# A minibinder for a Methanothermobacter histidine kinase

The target is a histidine kinase from Methanothermobacter, or possibly one domain of it. Its binding site is largely helical and rich in leucine and isoleucine, with polar residues scattered among them.

Target sequence: MSMSMIHEKLYRSENLSDIDVRGYIEGLVRSIMFSYQKPDQRVDVRFDLDDVKLNIDTIMPLGLIINELVTNAFKYAFPNGDGELLVSLKRRGDNFVLRVADNGVGLPSDFSLDNLRSLGMLLVRNLTGQLDGTLEYTSGSGTEFQIEFSEIRYAERF

The starting binder, 70 residues in three helices: RRRLPSLARFARRLFESLSAAFESPDEALAIMARAFQVLEEAYRHSRNRERFEPYLEEFGEIIDEFRREQ

Predicted complex (target, then binder):
Amino acid sequence: MSMSMIHEKLYRSENLSDIDVRGYIEGLVRSIMFSYQKPDQRVDVRFDLDDVKLNIDTIMPLGLIINELVTNAFKYAFPNGDGELLVSLKRRGDNFVLRVADNGVGLPSDFSLDNLRSLGMLLVRNLTGQLDGTLEYTSGSGTEFQIEFSEIRYAERF
Amino acid sequence: RRRLPSLARFARRLFESLSAAFESPDEALAIMARAFQVLEEAYRHSRNRERFEPYLEEFGEIIDEFRREQ
Repeated sequence: MSMSMIHEKLYRSENLSDIDVRGYIEGLVRSIMFSYQKPDQRVDVRFDLDDVKLNIDTIMPLGLIINELVTNAFKYAFPNGDGELLVSLKRRGDNFVLRVADNGVGLPSDFSLDNLRSLGMLLVRNLTGQLDGTLEYTSGSGTEFQIEFSEIRYAERF
Repeated sequence: RRRLPSLARFARRLFESLSAAFESPDEALAIMARAFQVLEEAYRHSRNRERFEPYLEEFGEIIDEFRREQ
């Protein structure tokens, strides 16, 4: 199959399927936990997830955002091993709010979205824009990211 | 006709954006590989898994194509 044919098949604009978001987020976060949890680390992972379905075009950027934020929490939030991580997705009218919050040490003082070591956060900011969403965060005695977004709907332009 | 982002356009746009942000294509490709893993998990929770699998395979092939071109 030529690269042009592969390219054309991937540029079809049809939605693939609705995805069960609760199962998806739980599975994704637990997979990250098993990959990054250290032997002496005890992080209590909690979920507060509405039972909703989203299309694949929304799930792709959403999943990458979750992957980066949760990976950062396991890598950096709990240097002494213990803590809590909350992953929440709640419907808010026609929108959705993702929260990823930890009670860890907070963001380091040299953490910056303009730094190459912040590629994950640059990605999160760009993907939030693709969702036409807003990104807010707080840092102190823990870190919380909050992203409000809507499901991606495609329209043809003429 | 012009269309807003789709799965295929997302993959291409993601790689181009990451390649522009880094001068090392290896790091951009590593993030694309993570994107593939994210899509695999979505596949497990999709009601239309049979229709989803060919797109997963093609996403992986796009990543491999970019790797060979670097």

Every structure and outcome here is a computed prediction, and none has been checked at the bench. Substitutions always refer to the binder, and each mutant is built from the running best and compared with it.

## The middle of the site and its edges

Take F22L+V38N+R51K. F22 rests on target L119, V38 lies against target G63 and L64, and R51 forms a salt bridge with target E14. What does this do to predicted affinity?

It raises it, and the mutant becomes the running best. L22 still meets target L119, while K51 trades the salt bridge for contact with target S13. N38 touches target L28 and hydrogen-bonds to target N67 and the backbone of G63. An amide suits such polar partners, though the three substitutions share the credit.

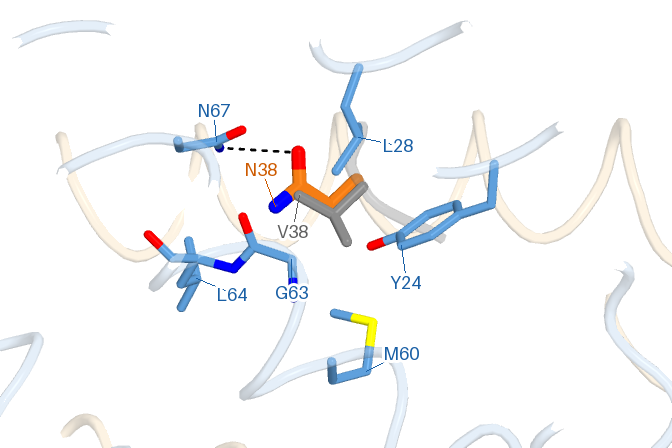
V38N near target L28, G63, L64 and N67, with the old side chain gray, the new one orange and target residues blue. Dashes in these pictures mark polar contacts in a single prediction; a bond that most other predictions lack is treated as absent in the text.

In A21L+R47S, A21 has no steady target contact, and loop residue R47 sits near the like charge of target K53. How should we expect affinity to respond?

Predicted affinity falls sharply, and the mutant cannot be placed reliably on the target. Removing a repulsion ought to help, so the contacts leave this unexplained.

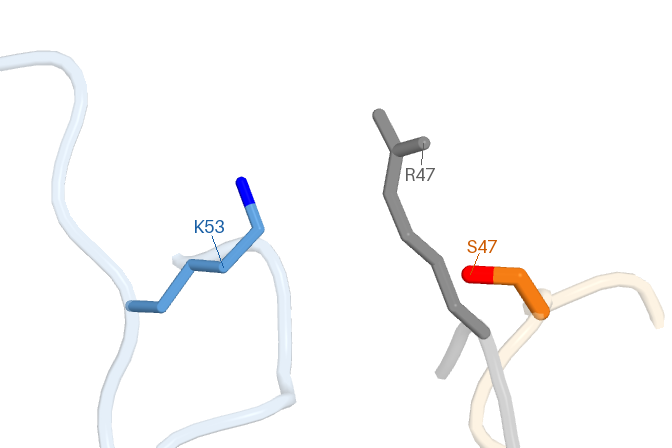
R47S near target K53, with the mutant laid onto the earlier design's pose.

## The target's N-terminal helix and the patch around Y24

Consider R1D+E58Y. R1 only grazes target R157, while E58, in helix 3, touches target M3 and L10 and hydrogen-bonds to H7. Good idea or bad idea for binding?

Good idea: predicted affinity rises, and this is the new running best. D1 still only grazes R157, but Y58 lies across target M3, I6, H7 and L10. The binder repositions, bringing its L14 onto target N126 and L127. A ring plausibly suits this largely nonpolar surface better than a carboxylate, though R1D may contribute.

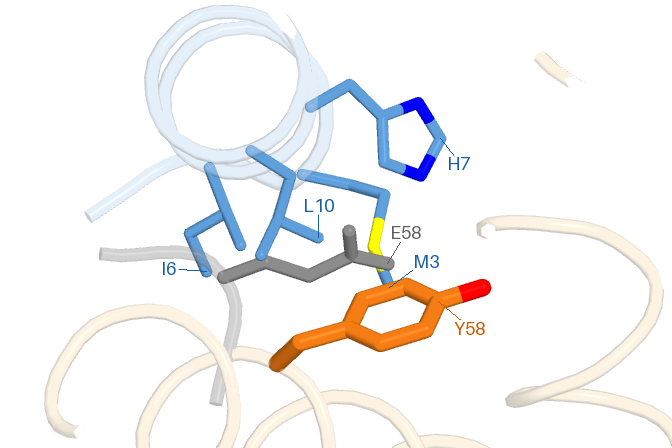
E58Y beside target M3, I6, H7 and L10.

In R34F+F36R+F52L, R34 has no steady partner, F36 leans on target L64, and F52 nestles among target I19, Y24, I56 and I59. Does predicted binding go down?

Yes, steeply, and no dependable complex emerges. Placing a charge by target L64 and shrinking the ring at 52 could each weaken the hydrophobic packing.

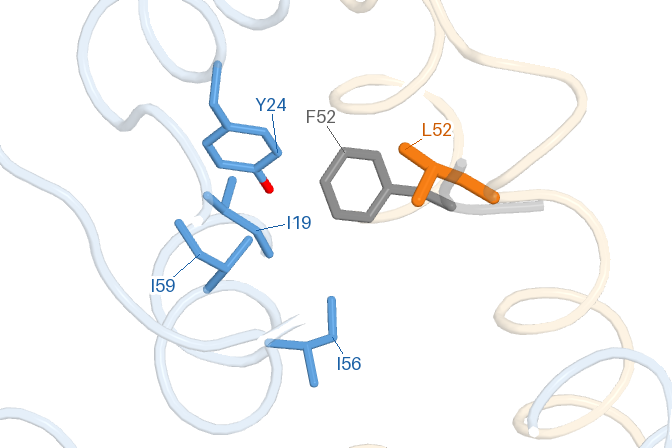
F52L among target I19, Y24, I56 and I59, with the mutant laid onto the earlier design's pose.

E41I+F52R changes that same phenylalanine, along with a glutamate that has no steady contact. What happens to affinity?

The prediction is that it drops, so the running best stands. In an altered pose, I41 reaches target Y24 and L28, but R52 finds no lasting partner. The new contact apparently cannot pay for leaving a hydrophobic patch uncovered.

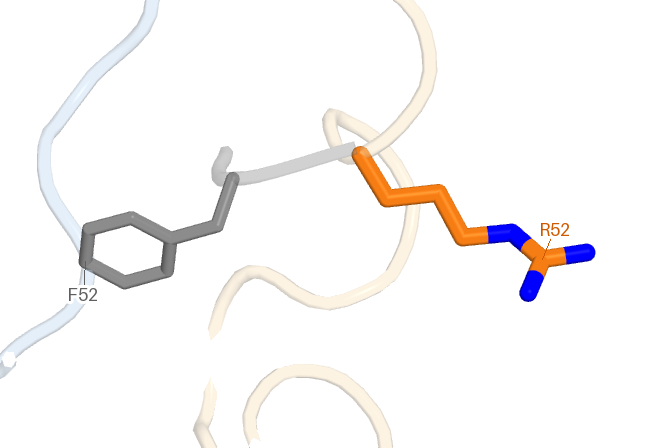
F52R, with the old binder laid onto the new pose and no target residue close enough to draw.

## The faces of binder helices 1 and 3

For L18M+Y58W, L18 sits against target L122, L123 and N126, and Y58 covers the target's N-terminal helix. How would you judge the effect on affinity?

Predicted affinity decreases greatly, with no trustworthy placement. Both replacements remain hydrophobic, so shape may matter: methionine is more flexible than leucine, and tryptophan bulkier than tyrosine.

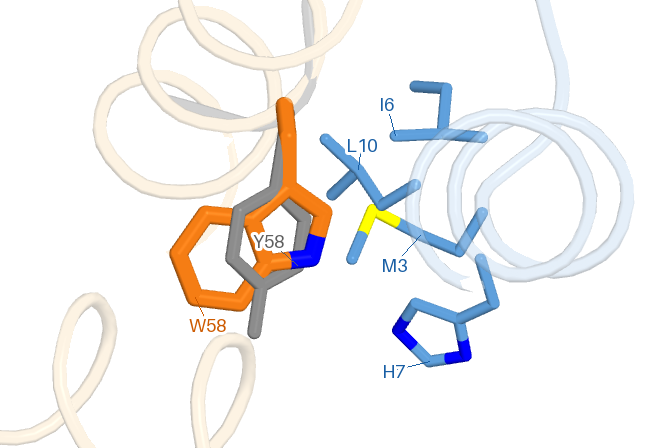
Y58W beside target M3, I6, H7 and L10.

L7K+L18M pairs that methionine with a change at L7, which brushes target D57 and M60. Is this a wise move for binding?

No, predicted binding is far weaker and the pose is uncertain. Lysine might have paired with target D57, but it also brings charge next to M60. L18M recurs without being isolated, so it is only a suspect.

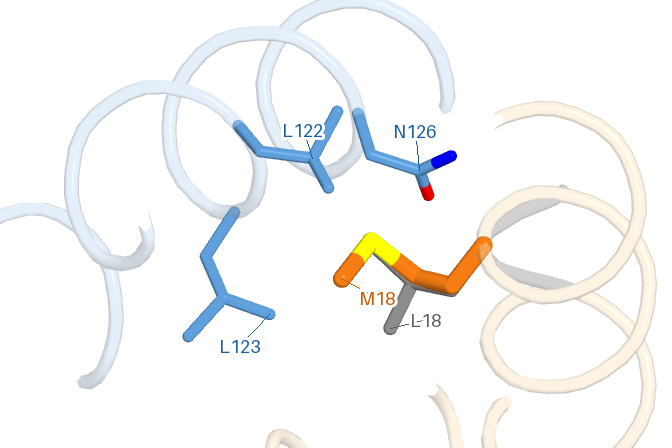
L18M beside target L122, L123 and N126.

In R3Y+P54V, R3 touches target L16, and P54 touches target L10. Does binding weaken?

Yes, by a wide margin in the prediction, which settles on no reliable pose. Tyrosine may fit poorly here, or losing proline may alter helix 3; we cannot separate the two.

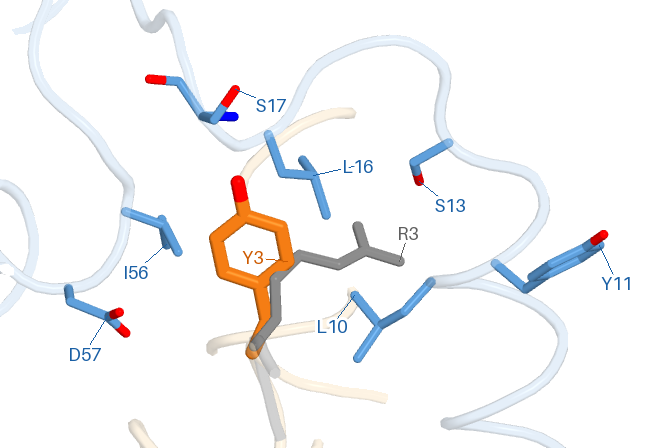
R3Y near target L16, S17, I56 and D57.

Now L14P+F52V. L14 meets target L123, N126 and L127, and F52 fills the patch around target Y24. What becomes of predicted affinity?

It falls a long way, and the binder has no convincing position. Proline lacks the backbone NH needed in mid-helix, and valine is probably too short to replace the ring.

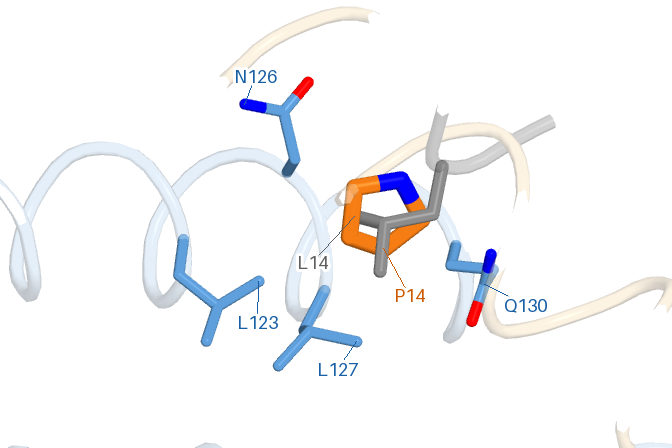
L14P beside target L123, N126, L127 and Q130.

In R3H+I31V, R3 lies against target L16, and I31, in helix 2, against target L119 and L123. What effect on affinity do you expect?

Predicted affinity increases greatly, making this the running best. V31 keeps the same partners. H3 touches target L16, I56 and D57 and hydrogen-bonds to S17 and D57, while binder L39 gains target N67 and binder Y43 gains target L28. A compact ring able to donate and accept hydrogen bonds seems well matched to this mixed surface, although V31 may also help.

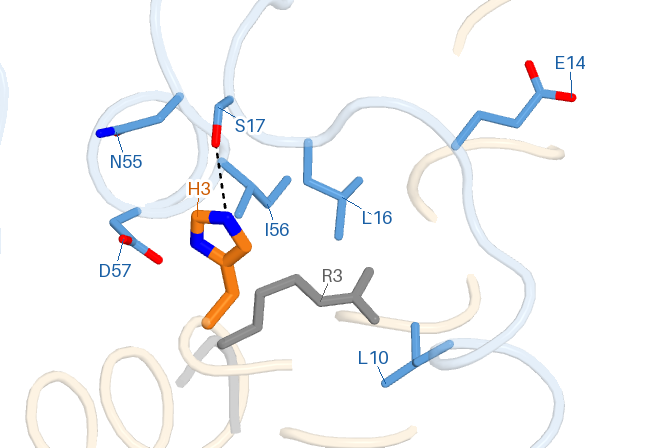
R3H near target L16, S17, I56 and D57.

## The surface around target P61 and the rim of the site

Consider F10Y+H45F+F52R. F10 sits among target P61, L64, L127 and Q130, loop residue H45 touches target S31, and F52 contacts target I19, Y24 and I56. Good or bad for binding?

Bad: predicted binding drops heavily, and no clear pose survives. Two phenylalanines in mostly nonpolar surroundings give way to more polar residues, which may be the cause.

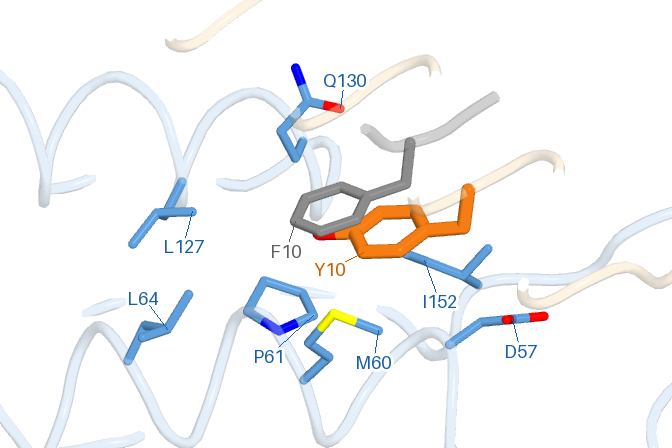
F10Y near target P61, L64, L127 and Q130.

With F10Y+H45F, the same two sites change while F52 stays. Does binding go down relative to the running best?

Yes, it is predicted to fall greatly, so F52R is not needed for a large loss. Y10 keeps target P61, L127 and Q130 but loses L64, F45 meets the target's F34, and binder H3 loses its hydrogen bond to target S17. The added hydroxyl may be awkward in this pocket.

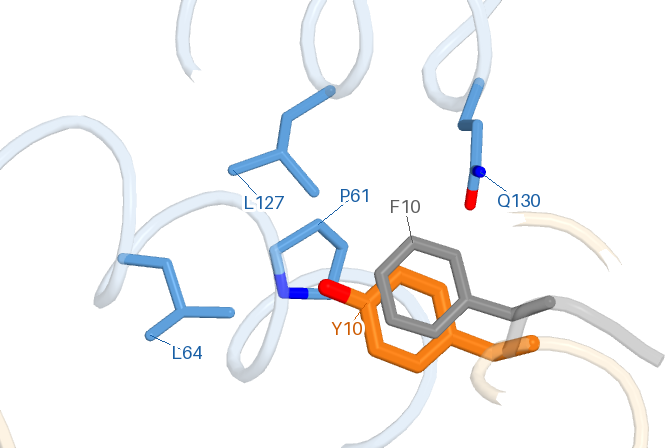
F10Y among target P61, L64, L127 and Q130.

In A21L+H45F, A21 by now touches target L122, and H45 touches target S31. What does the pair do to affinity?

It reduces predicted affinity substantially. L21 stays on L122, while F45 meets target G23 and Y24 and makes a backbone hydrogen bond with D20. The binder moves, and its H3 lets go of target L16, S17 and I56, which probably outweighs the gains.

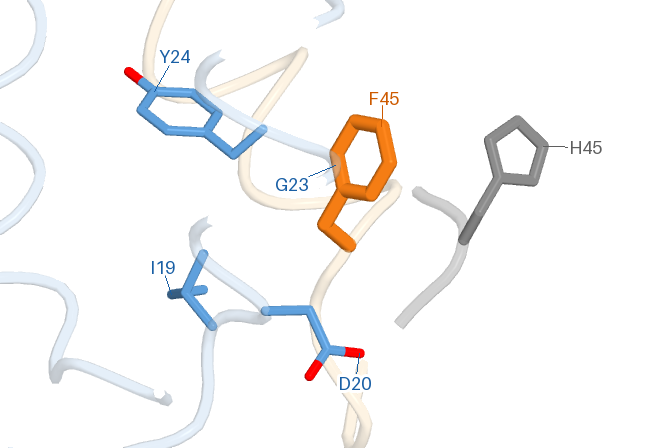
H45F near target D20, G23 and Y24, with the old binder laid onto the new pose.

F10Y+A33R+E41I alters the ring in the target's P61 pocket and two helix 2 residues without steady contacts. How does affinity fare?

The prediction shows a large decrease. In a displaced pose, Y10 touches only target M60 and P61, R33 finds no partner, and I41 meets target Y24, G27 and L28. Binder H3 loses the same partners as before, so new packing again seems to come at the expense of existing contacts.

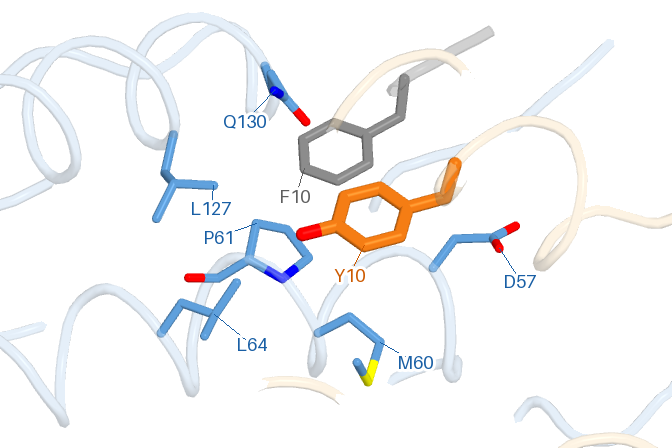
F10Y near target M60, P61, L64 and L127.

In R34T+F52R, R34 has no steady contact, and F52 occupies the patch by target Y24. Is this a good trade?

No, predicted binding is much weaker. The binder settles differently, with T34 on target L64 and N67, R52 unengaged, and H3 again detached from target L16, S17 and I56. Arginine appears to be a poor stand-in for the ring.

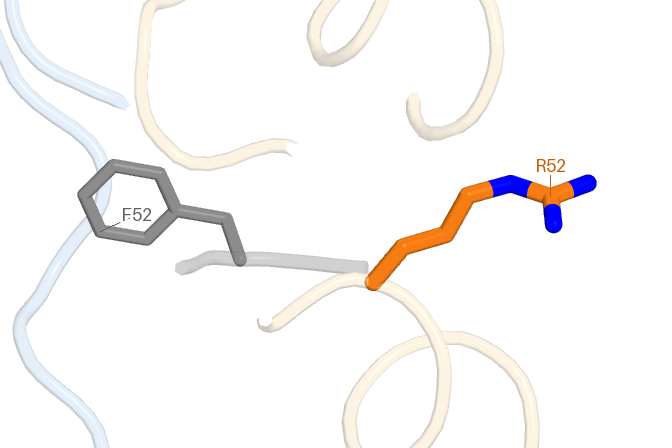
F52R, with the old binder laid onto the new pose and no target residue within drawing range.

Take S6P+P25A+H45F. S6 touches target Y154, P25 has no steady partner, and H45 touches target S31. Does predicted binding decline?

Yes, severely. P6 keeps Y154 and A25 remains unengaged, but F45 moves to target G23 and Y24, and binder H3 loses those same contacts. The new ring may favor a competing pose, though proline could also disturb helix 1.

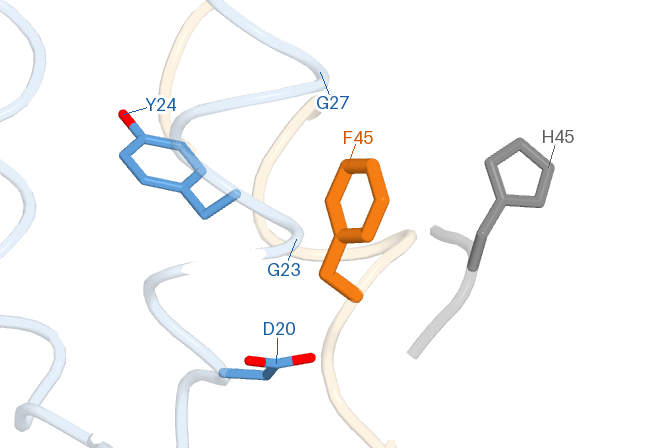
H45F near target G23, Y24 and G27, with the old binder laid onto the new pose.

In R9I+A35M+E57Q, R9 grazes target Y154 and A35 grazes target L64 and L123. E57 touches target M1 and I6 and forms a salt bridge with K9. What happens to predicted affinity?

It drops markedly. I9 has no steady contact, M35 presses against L64 and L123, and Q57 keeps M1 and I6 but loses the salt bridge. Binder H3 also loses its bond to target S17, and binder L14 and L18 lose target N126. Lost charge pairing and crowding by methionine are both plausible causes.

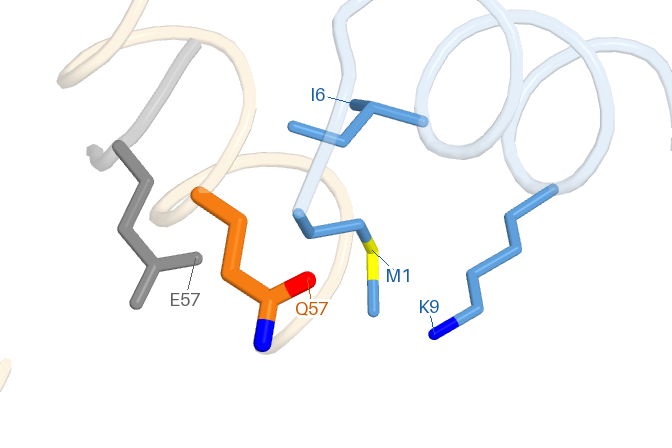
E57Q beside target M1, I6 and K9.

## The whole interface

The best design overall carries R1D+R3H+F22L+I31V+V38N+R51K+E58Y. Its interface is modelled with confidence, and it is predicted to bind far better than the start.

Final sequence: DRHLPSLARFARRLFESLSAALESPDEALAVMARAFQNLEEAYRHSRNREKFEPYLEYFGEIIDEFRREQ

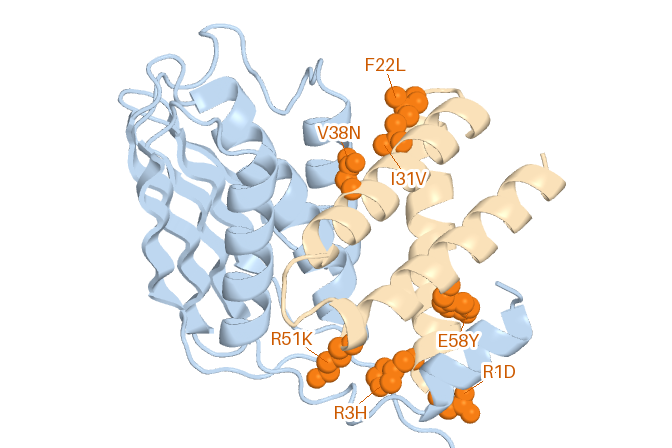
The final complex, with the target pale blue, the binder pale orange and side chains that differ from the start as orange spheres.

So what does this target want? Since substitutions always came in groups, each preference is an inference. The predictions favor a hydrophobic face on binder helix 1, with phenylalanine at 10 by target P61, L64 and L127, and leucines at 14 and 18 along target L122 to L127. In the middle, binder V31 meets target L119 and L123, and F36 and L39 cover target L64. Phenylalanine at 52 suits target I19, Y24 and I56, and tyrosine at 58 suits the target's N-terminal helix.

At the edges, they favor polar residues with specific partners: histidine at 3 for target S17 and D57, and glutamate at 57 for target K9. Asparagine at 38 arrived with a gain, but is not among the final design's steady contacts.

They disfavor charged or smaller residues at 52, tyrosine at 10, phenylalanine at 45 and proline within helix 1, and they counsel caution with methionine at 18 and leucine at 21. Above all, they argue against adding hydrophobic contacts that pull the binder away from those it already has.